Designing an antibody Fv against a Sphingobium DUF5678 domain-containing protein

The target is a DUF5678 domain-containing protein from Sphingobium, or possibly one domain of it: MSQPLAIEVDANYDFFLRHLREYVESHAGQYALMKNRSVIEFFDKPGDAYRYAKRAFEDGIFSIQEVTEEPIDLGFFSHVGN

The starting Fv, numbered sequentially along each chain, is: VH: QVQLVQSGAEVKKPGSSVKVSCKASGGSFSIHPISWVRQAPGQGLEWMGWILPVEGTTNYAQKFQGRVIITADESSNTAYMELNSLKSEDTAVYYCAKSGGYMFGGTYSGSSGPLGIWGQGTMVTVSS VL: DIVLTQTPLSLPVSLGDQASISCRSSQSVDPNDPYTSLHWYLQKPGQSPKLLIYKISNRFSGVPDRFSGSGSGTDFTLKISRVEAEDLGVYFCSQSSDSLTITFGAGTKLELK

Backbone model:
């Protein structure tokens, strides 16, 4: 898989962080389907976001971001309670 | 908080099978690969395979191809690893582990990247 | 399959020492490929492994800044600037192939002299 997807994911995450407060206020616990530095739609279940995106975006370039107050460092982090 | 909770320890006879469960609480189960990694006593880590739950697609280490079956159930947020034709060399702690934070699209949307969340491990003892 | 060679296999230290652990890969890491990269884990006695460093140099959440990762191509290093008692255990490097399989190094045991 190519650098364009990695660039997309990083750009979407940066955009998400810049709007974190807004999204958490209205969409906490949901999943943001993101493309081109924007949110396409919020979903309650991440599998639904994935199925929608796979049908809608033939290039396969998109990301799905959990909406939470405690974002973790960049990359392949999840929210882990230790 | 995302946690992976595994089924309890098992004692098995050679030639039998074992099926270990791994339930995710919280977080995004469906869109992140779930890997299975084992560790024989006093030994290192050995990756067995992963599953992408939303698609049901799997990738198995060559050593285990034909003996391991990994499945997932999105409705219960549970993954399973079944190892058949057990031998004493299969005595190990079996871990499930979840790949990290973001999911991206396409057939390679599952990442074999960093394993950020690990289950507590399940000891499987195969008596000779 | 990727082969990861860790050196040393055992690293005795005194608390406060700097420690350095090497991982050499049979397959070069492509920094432009999101599917392949080199990661580091710590397993303390009686515990599950825990992610320390992902994608060569990124510290996972909650990992102290005394841990750093570096390297490129086939040669990678994990450094601990001042070893603390909680750092003792076995360190594993790991790499994903472009066929999305995962390999672990044999491990380096960090232990007190």
């Amino acid at each position: 898989m190519s650098q364009p997807l990695a660039i997309e994911v990083d750009a979407n995450y940066d955009f998400f962080l810049r709007h974190l407060r807004e999204y958490v206020e209205s969409h906490a616990g949901q999943y943001a389907l993101m493309k081109n530095r924007s949110v396409i739609e919020f979903f309650d279940k991440p599998g639904d976001a994935y199925r929608y995106a796979k049908r809608a975006f033939e290039d396969g370039i998109f990301s799905i971001q959990e909406v939470t107050e405690e974002p973790i460092d960049l990359g392949f982090f999840s929210h882990v309670g230790n | 908080q995302v946690q992976l909770v595994q089924s309890g320890a098992e004692v098995k006879k050679p030639g039998s099978s074992v099926k270990v469960s791994c339930k995710a609480s919280g977080g995004s189960f469906s869109i992140h690969p779930i890997s299975w990694v084992r560790q024989a006593p006093g030994q290192g880590l050995e990756w067995m395979g992963w599953i992408l739950p939303v698609e049901g697609t799997t990738n198995y280490a060559q050593k285990f191809q034909g003996r391991v079956i990994i499945t997932a159930d999105e409705s219960s947020n549970t993954a399973y690893m079944e190892l058949n034709s057990l031998k004493s060399e299969d005595t190990a702690v079996y871990y499930c582990a979840k790949s990290g934070g973001y999911m991206f699209g396409g057939t390679y949307s599952g990442s074999s990247g960093p394993l950020g969340i690990w289950g507590q491990g399940t000891m499987v003892t195969v008596s000779s | 399959d990727i082969v990861l060679t860790q050196t040393p296999l055992s690293l005795p230290v005194s608390l406060g020492d700097q420690a350095s652990i090497s991982c050499r890969s049979s397959q070069s890491v492509d920094p432009n490929d999101p599917y392949t990269s080199l990661h580091w884990y710590l397993q303390k006695p009686g515990q599950s492994p825990k992610l320390l460093i992902y994608k060569i140099s990124n510290r996972f959440s909650g990992v102290p800044d005394r841990f750093s990762g570096s390297g490129s191509g086939t040669d990678f290093t994990l450094k601990i600037s001042r070893v603390e008692a909680e750092d003792l255990g076995v360190y594993f490097c790991s790499q994903s192939s472009d066929s999305l399989t995962i390999t672990f190094g044999a491990g380096t045991k960090l232990e007190l002299k």

Every structure and every effect on binding described here is a computed estimate, plausible perhaps, but never measured.

What happens if we make the mutation D33Q in light CDR-L1, removing a negative charge?

Prediction: The design scores level with the starting Fv, which remains our baseline. Light Asp33 only grazes target Met1, and glutamine finds no stable partner, so the charge seems to matter little. Elsewhere, light Tyr54 gains a hydrogen bond to the backbone of target Asp73.

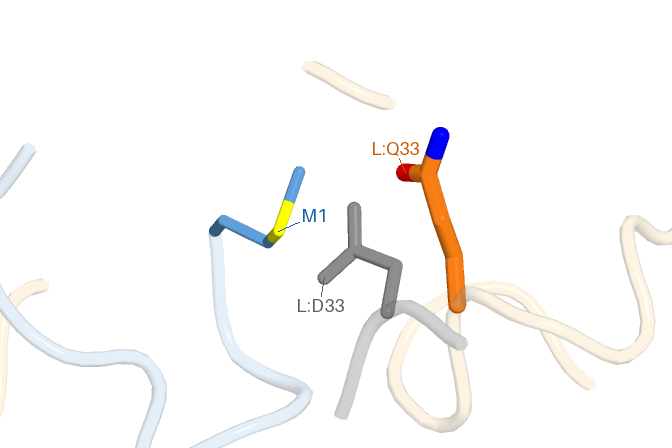
Light D33Q, with the old side chain in gray, the new one in orange and target Met1 in blue. Each close-up shows one of several predicted models, with close polar atoms joined by dashes; the text goes by what most predictions agree on, which may be fewer bonds.

What about L52F, which puts an aromatic ring into heavy CDR-H2?

Prediction: This mutation is expected to enhance affinity, and it joins the baseline. Heavy Leu52 hardly reaches target Tyr50, whereas phenylalanine rests against both Tyr50 and Val80, probably because its broad ring fills more space. The pose also shifts: heavy His32 now hydrogen-bonds to target Ser78, while heavy Met103 and Phe104 meet target Phe77 and Ser78, respectively.

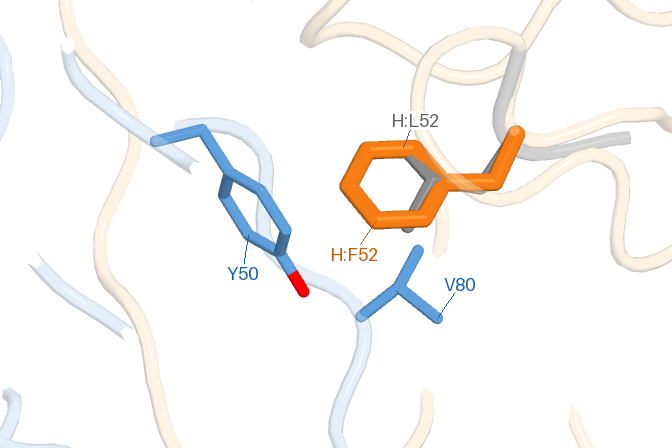
Heavy L52F beside target Tyr50 and Val80.

Suppose we replace two heavy-chain glycines, with G27P in CDR-H1 and G101N in CDR-H3. How does that fare?

Prediction: The design scores below the baseline, so both glycines stay. Heavy Gly27 makes a backbone hydrogen bond to target Tyr31; proline, which has no amide hydrogen, merely leans on that residue. Where heavy Gly101 skims target Phe76, asparagine contacts Leu74 and Phe77 and bonds to the Gly75 backbone. Light Tyr35 also engages target Ser78. However, heavy Ile31, His32 and Met103 lose their respective contacts with target Tyr50, Ser78 and Phe77. The losses may outweigh the gains, though neither mutation can be blamed alone.

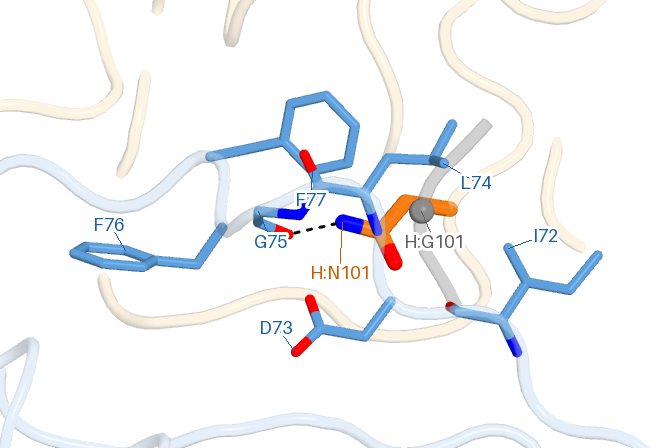
Heavy G101N along the target stretch from Ile72 to Phe77.

How about H32D in heavy CDR-H1 together with Y102T in heavy CDR-H3?

Prediction: The pair comes out ahead in the prediction, and both mutations are carried forward. Heavy Tyr102 lies against target Glu66 and hydrogen-bonds through its backbone to Gln65 and Glu66. Threonine keeps all this, adds hydrogen bonds to target Gln65 and the Ile72 backbone, and nestles against Thr68, Pro71 and Ile72. Heavy Asp32 gives up the histidine's hold on target Ser78. As the pose shifts, heavy Phe104 and Gly105 also release that serine, and Phe104 leaves target Tyr50. A short hydroxyl-bearing side chain plausibly lets the backbones draw closer, but the credit belongs to the pair.

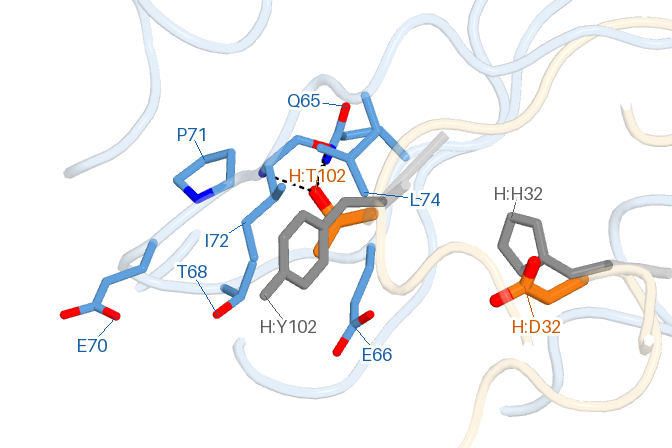
Heavy Y102T and H32D, with target residues including Gln65, Glu66, Thr68, Pro71 and Ile72.

What does Y108L do, trading a ring for an aliphatic side chain in heavy CDR-H3?

Prediction: It is predicted to be tolerated, with no gain, and the baseline stands. Like heavy Tyr108, leucine sits against target Ser78, although the backbone hydrogen bond to it disappears. Heavy Glu55 meanwhile settles against target Lys54.

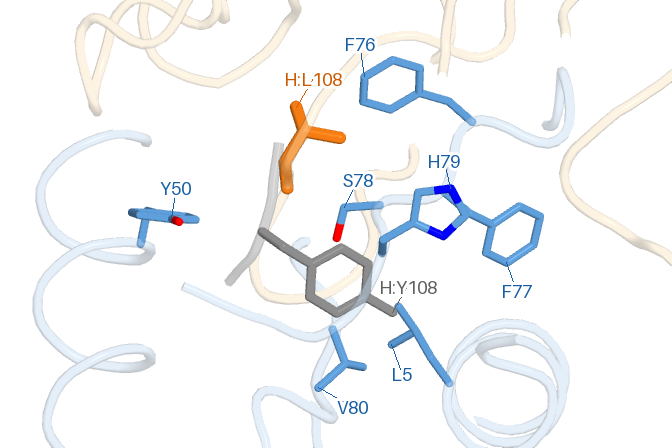
Heavy Y108L with target Leu5, Tyr50 and Phe76 through Val80.

Now take I31F in heavy CDR-H1 with G110E in heavy CDR-H3. What would you expect?

Prediction: This design falls far behind in the prediction and is dropped. Heavy Phe31 touches the same target residues as isoleucine: Pro46, Tyr50 and Ile64. Heavy Gly110 brushes target Phe77, while glutamate has no lasting contact. The pose moves, and the backbones of heavy Gly27 and Ser28 lose their hydrogen bonds to target Tyr31. Perhaps the larger ring displaces CDR-H1, or perhaps glutamate distorts CDR-H3; we cannot separate the two.

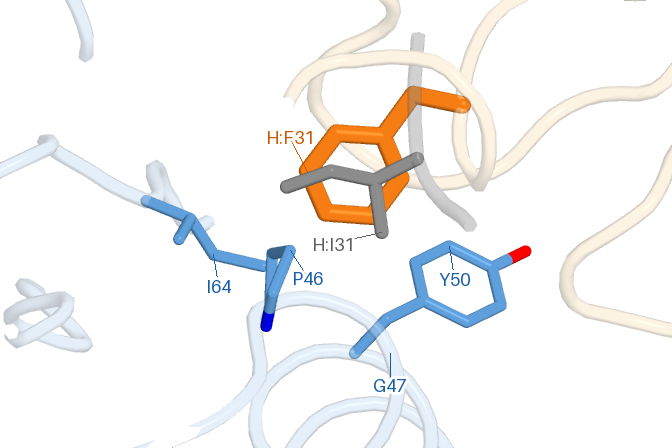
Heavy I31F among target Pro46, Gly47, Tyr50 and Ile64.

What if S109G removes a side chain from heavy CDR-H3?

Prediction: Expected affinity is essentially unchanged, and the baseline keeps serine. Either residue only skims target Ser78 and His79. Heavy Pro114 picks up target Phe77, and light Pro34 picks up target Phe76, without evident benefit.

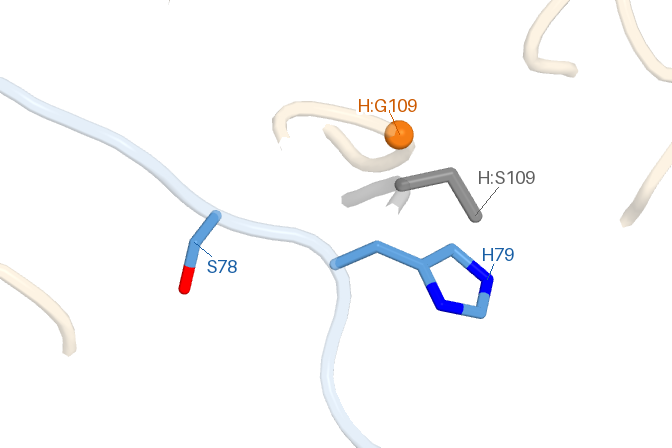
Heavy S109G near target Ser78 and His79.

And if we enlarge that same residue, with heavy S109T?

Prediction: The design scores on a par with the baseline and is not adopted. Threonine remains peripheral, just reaching target Ser78. Notice that heavy Ser28 loses both its hydrogen bond and its packing with target Tyr31, which suggests that these contacts can be spared.

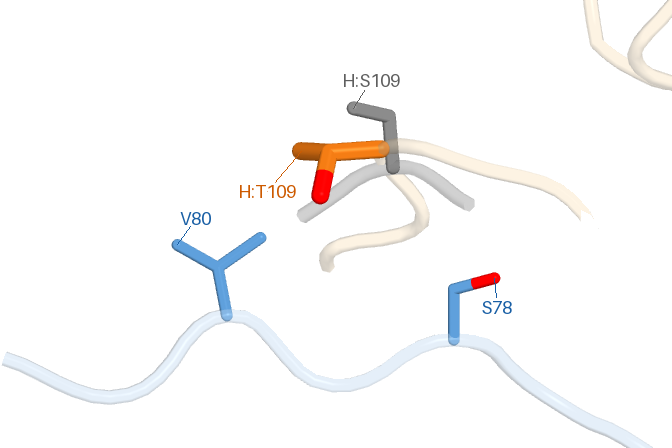
Heavy S109T with target Ser78 and Val80.

Further along heavy CDR-H3, what comes of S112G?

Prediction: The mutation is predicted to be neutral, leaving the baseline in place. Serine and glycine alike make only glancing contact with target Phe77, so there is probably little to lose. Heavy Thr102 slips off target Pro71 at no apparent cost.

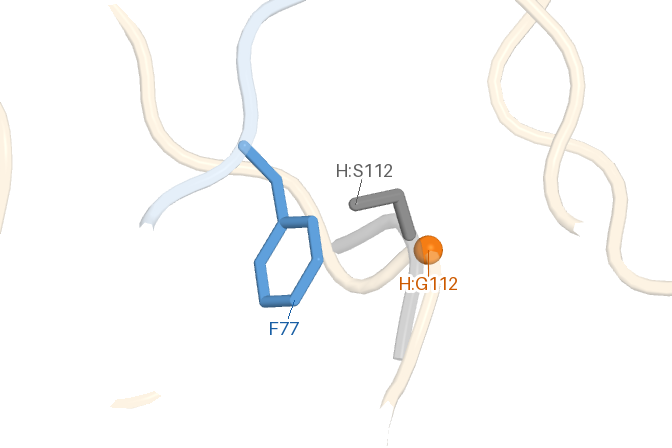
Heavy S112G beside target Phe77.

How do two glutamines fare, F52Q in heavy CDR-H2 and L100Q in light CDR-L3?

Prediction: Together they are expected to reduce affinity, and neither is kept. Heavy Phe52 lies firmly on target Tyr50, which glutamine scarcely reaches. Light Leu100 rests on target His79, whereas its replacement only grazes Val80. Heavy Gly27 and Ser28 lose their bonds to target Tyr31, and new contacts with target Gly47, Tyr50 and Lys54 do not compensate. Lost nonpolar packing is a likely cause, though each mutation's share is unknown.

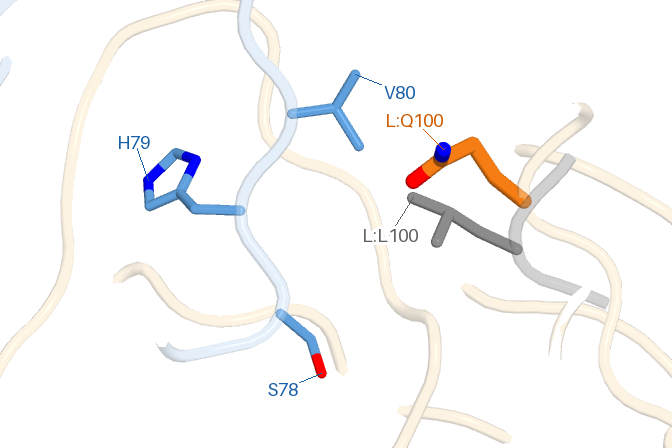
Light L100Q with target Ser78, His79 and Val80.

What happens when Y35R brings a positive charge into light CDR-L1?

Prediction: The design scores about even, so the baseline holds. Light Tyr35 lies against target Met1, Phe77 and Ser78, while arginine merely brushes Ser78 and Val80. The contacts do not explain why this loss costs so little.

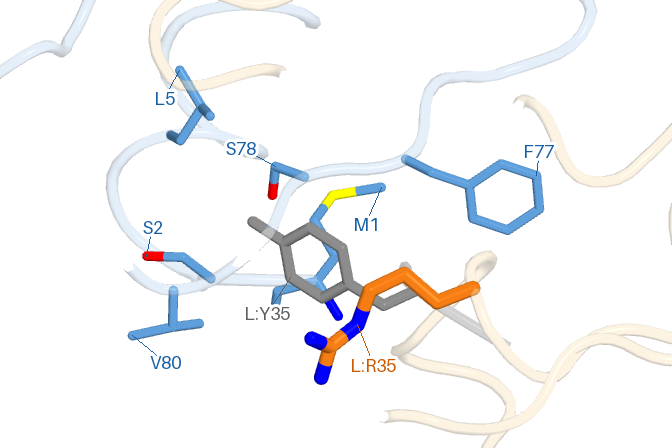
Light Y35R with target residues including Met1, Phe77, Ser78 and Val80.

Back in heavy CDR-H3, what would the small polar side chain of Y108N do?

Prediction: No real change in affinity is expected, and tyrosine stays. Heavy Asn108 exchanges the packing and backbone hydrogen bond at target Ser78 for faint contacts with Tyr50, Ser78, His79 and Val80. A firm grip here appears unnecessary.

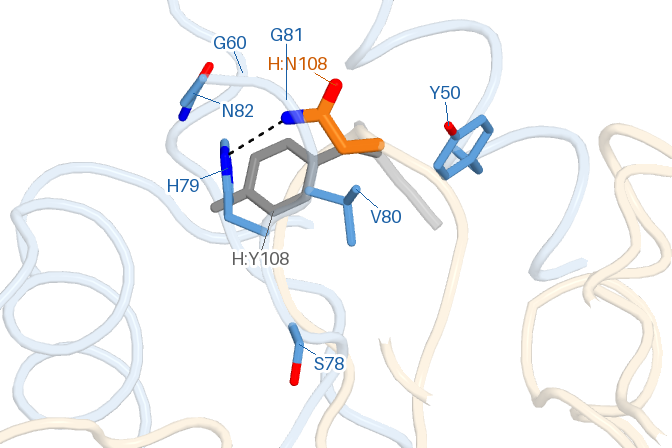
Heavy Y108N with target Tyr50, Gly60 and Ser78 through Asn82.

Consider S28L in heavy CDR-H1 combined with V54P in heavy CDR-H2. Where does this design land?

Prediction: The combination is predicted to be damaging and is set aside. Heavy Leu28 still touches target Tyr31 but lacks serine's backbone hydrogen bond. Heavy Pro54 keeps valine's contact with target Tyr50 and loses Arg51. Since the Ser28 bond vanishes harmlessly in the S109T design, we might suspect the proline, but neither mutation is tested alone.

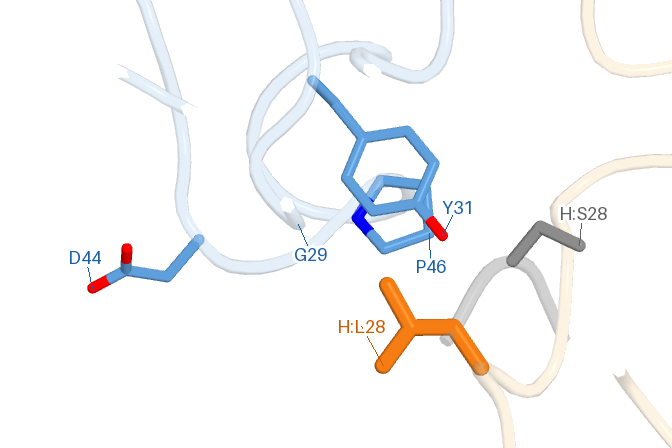
Heavy S28L, with the old binder laid onto the new pose, near target Gly29, Tyr31, Asp44 and Pro46.

What of G105V in heavy CDR-H3 alongside N32Q in light CDR-L1?

Prediction: The design roughly ties with the baseline, which is retained. Heavy Gly105 sits loosely near target Val9, Phe62, Ser63, Phe76 and Ser78, and valine makes firmer contact with Val9 and Phe76. Light Gln32 loses asparagine's slight touch on target Gln3. There seems to be room for valine, but the added packing brings no net reward in this pairing.

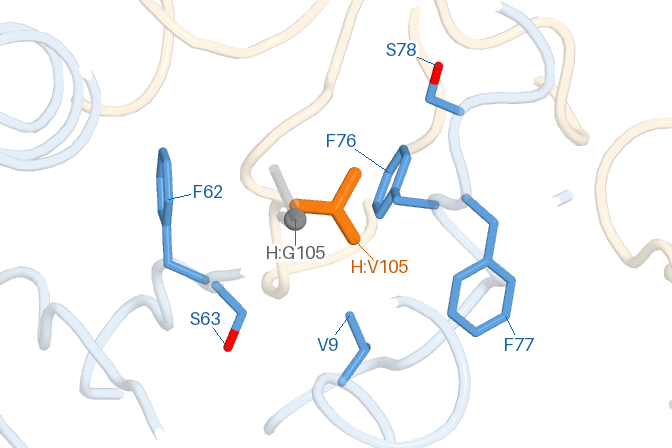
Heavy G105V with target residues including Val9, Phe62 and Phe76.

What follows from Y54N in the light-chain framework?

Prediction: It is predicted to be tolerated, without displacing the baseline. Asparagine contacts target Leu74 as tyrosine does, and light Leu51 joins in, possibly making up for the missing ring.

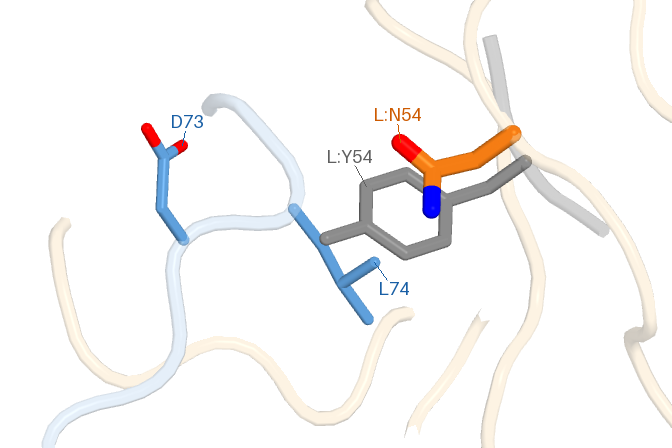
Light Y54N beside target Asp73 and Leu74.

How does Y108V fare, placing a beta-branched residue in heavy CDR-H3?

Prediction: It scores much like the baseline and is not carried forward. Valine stays against target Ser78 but loses the backbone hydrogen bond, just as leucine does, again suggesting a permissive position.

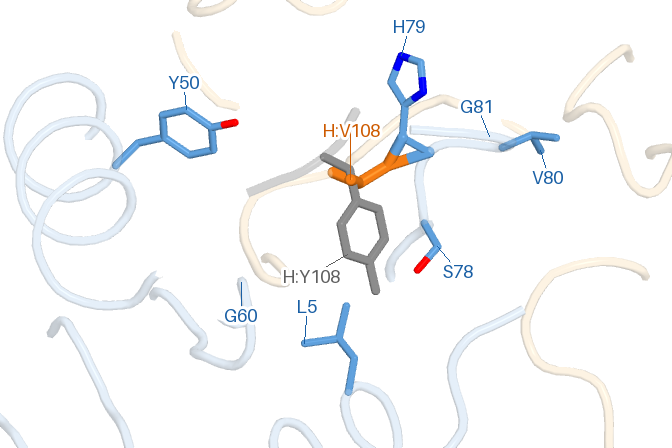
Heavy Y108V with target residues including Tyr50, Ser78, His79 and Val80.

The best design overall carries heavy L52F, H32D and Y102T, and it comes out far ahead of the start in the prediction, with a confidently modelled interface: VH: QVQLVQSGAEVKKPGSSVKVSCKASGGSFSIDPISWVRQAPGQGLEWMGWIFPVEGTTNYAQKFQGRVIITADESSNTAYMELNSLKSEDTAVYYCAKSGGTMFGGTYSGSSGPLGIWGQGTMVTVSS VL: DIVLTQTPLSLPVSLGDQASISCRSSQSVDPNDPYTSLHWYLQKPGQSPKLLIYKISNRFSGVPDRFSGSGSGTDFTLKISRVEAEDLGVYFCSQSSDSLTITFGAGTKLELK

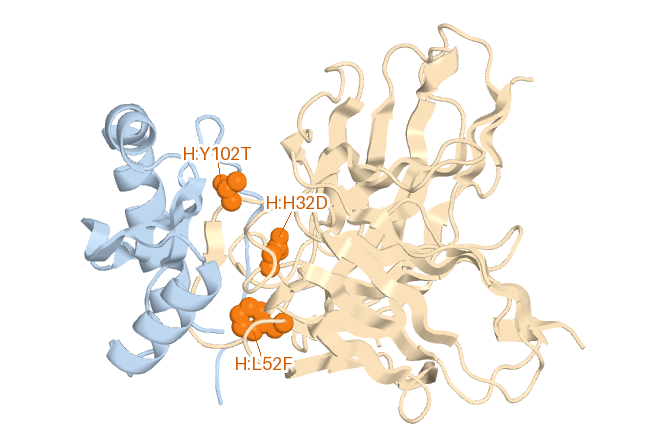
The final complex, with the target in pale blue, the binder in pale orange and the side chains that differ from the start as orange spheres.

So what does this target want from a binder? The predictions favor nonpolar side chains around target Tyr50: an aromatic ring at heavy 52, accompanied by heavy Ile31 and Val54. Nearby, the acidic heavy Glu55 and Glu74, never varied here, form salt bridges with target Lys54 and Arg51, respectively.

They also favor a CDR-H3 that pairs backbone to backbone with the target, using heavy residues 102, 104, 106 and 107 along target Glu66, Ile64, Phe62 and Gly60. A small, hydrogen-bonding threonine at heavy 102, introduced together with heavy Asp32, suits target Gln65 and Ile72, while heavy Met103 covers target Val9 and Tyr13.

Heavy 105, 108, 109 and 112 and light 32, 33, 35 and 54 accept the substitutions tried, with no predicted gain. Judging only from paired mutations, the predictions argue against proline at heavy 27 or 54, bulk at heavy 31 with charge at heavy 110, and glutamines at heavy 52 and light 100. They favor preserving the backbone hydrogen bond between heavy Gly27 and target Tyr31, since every design that loses it scores below its baseline.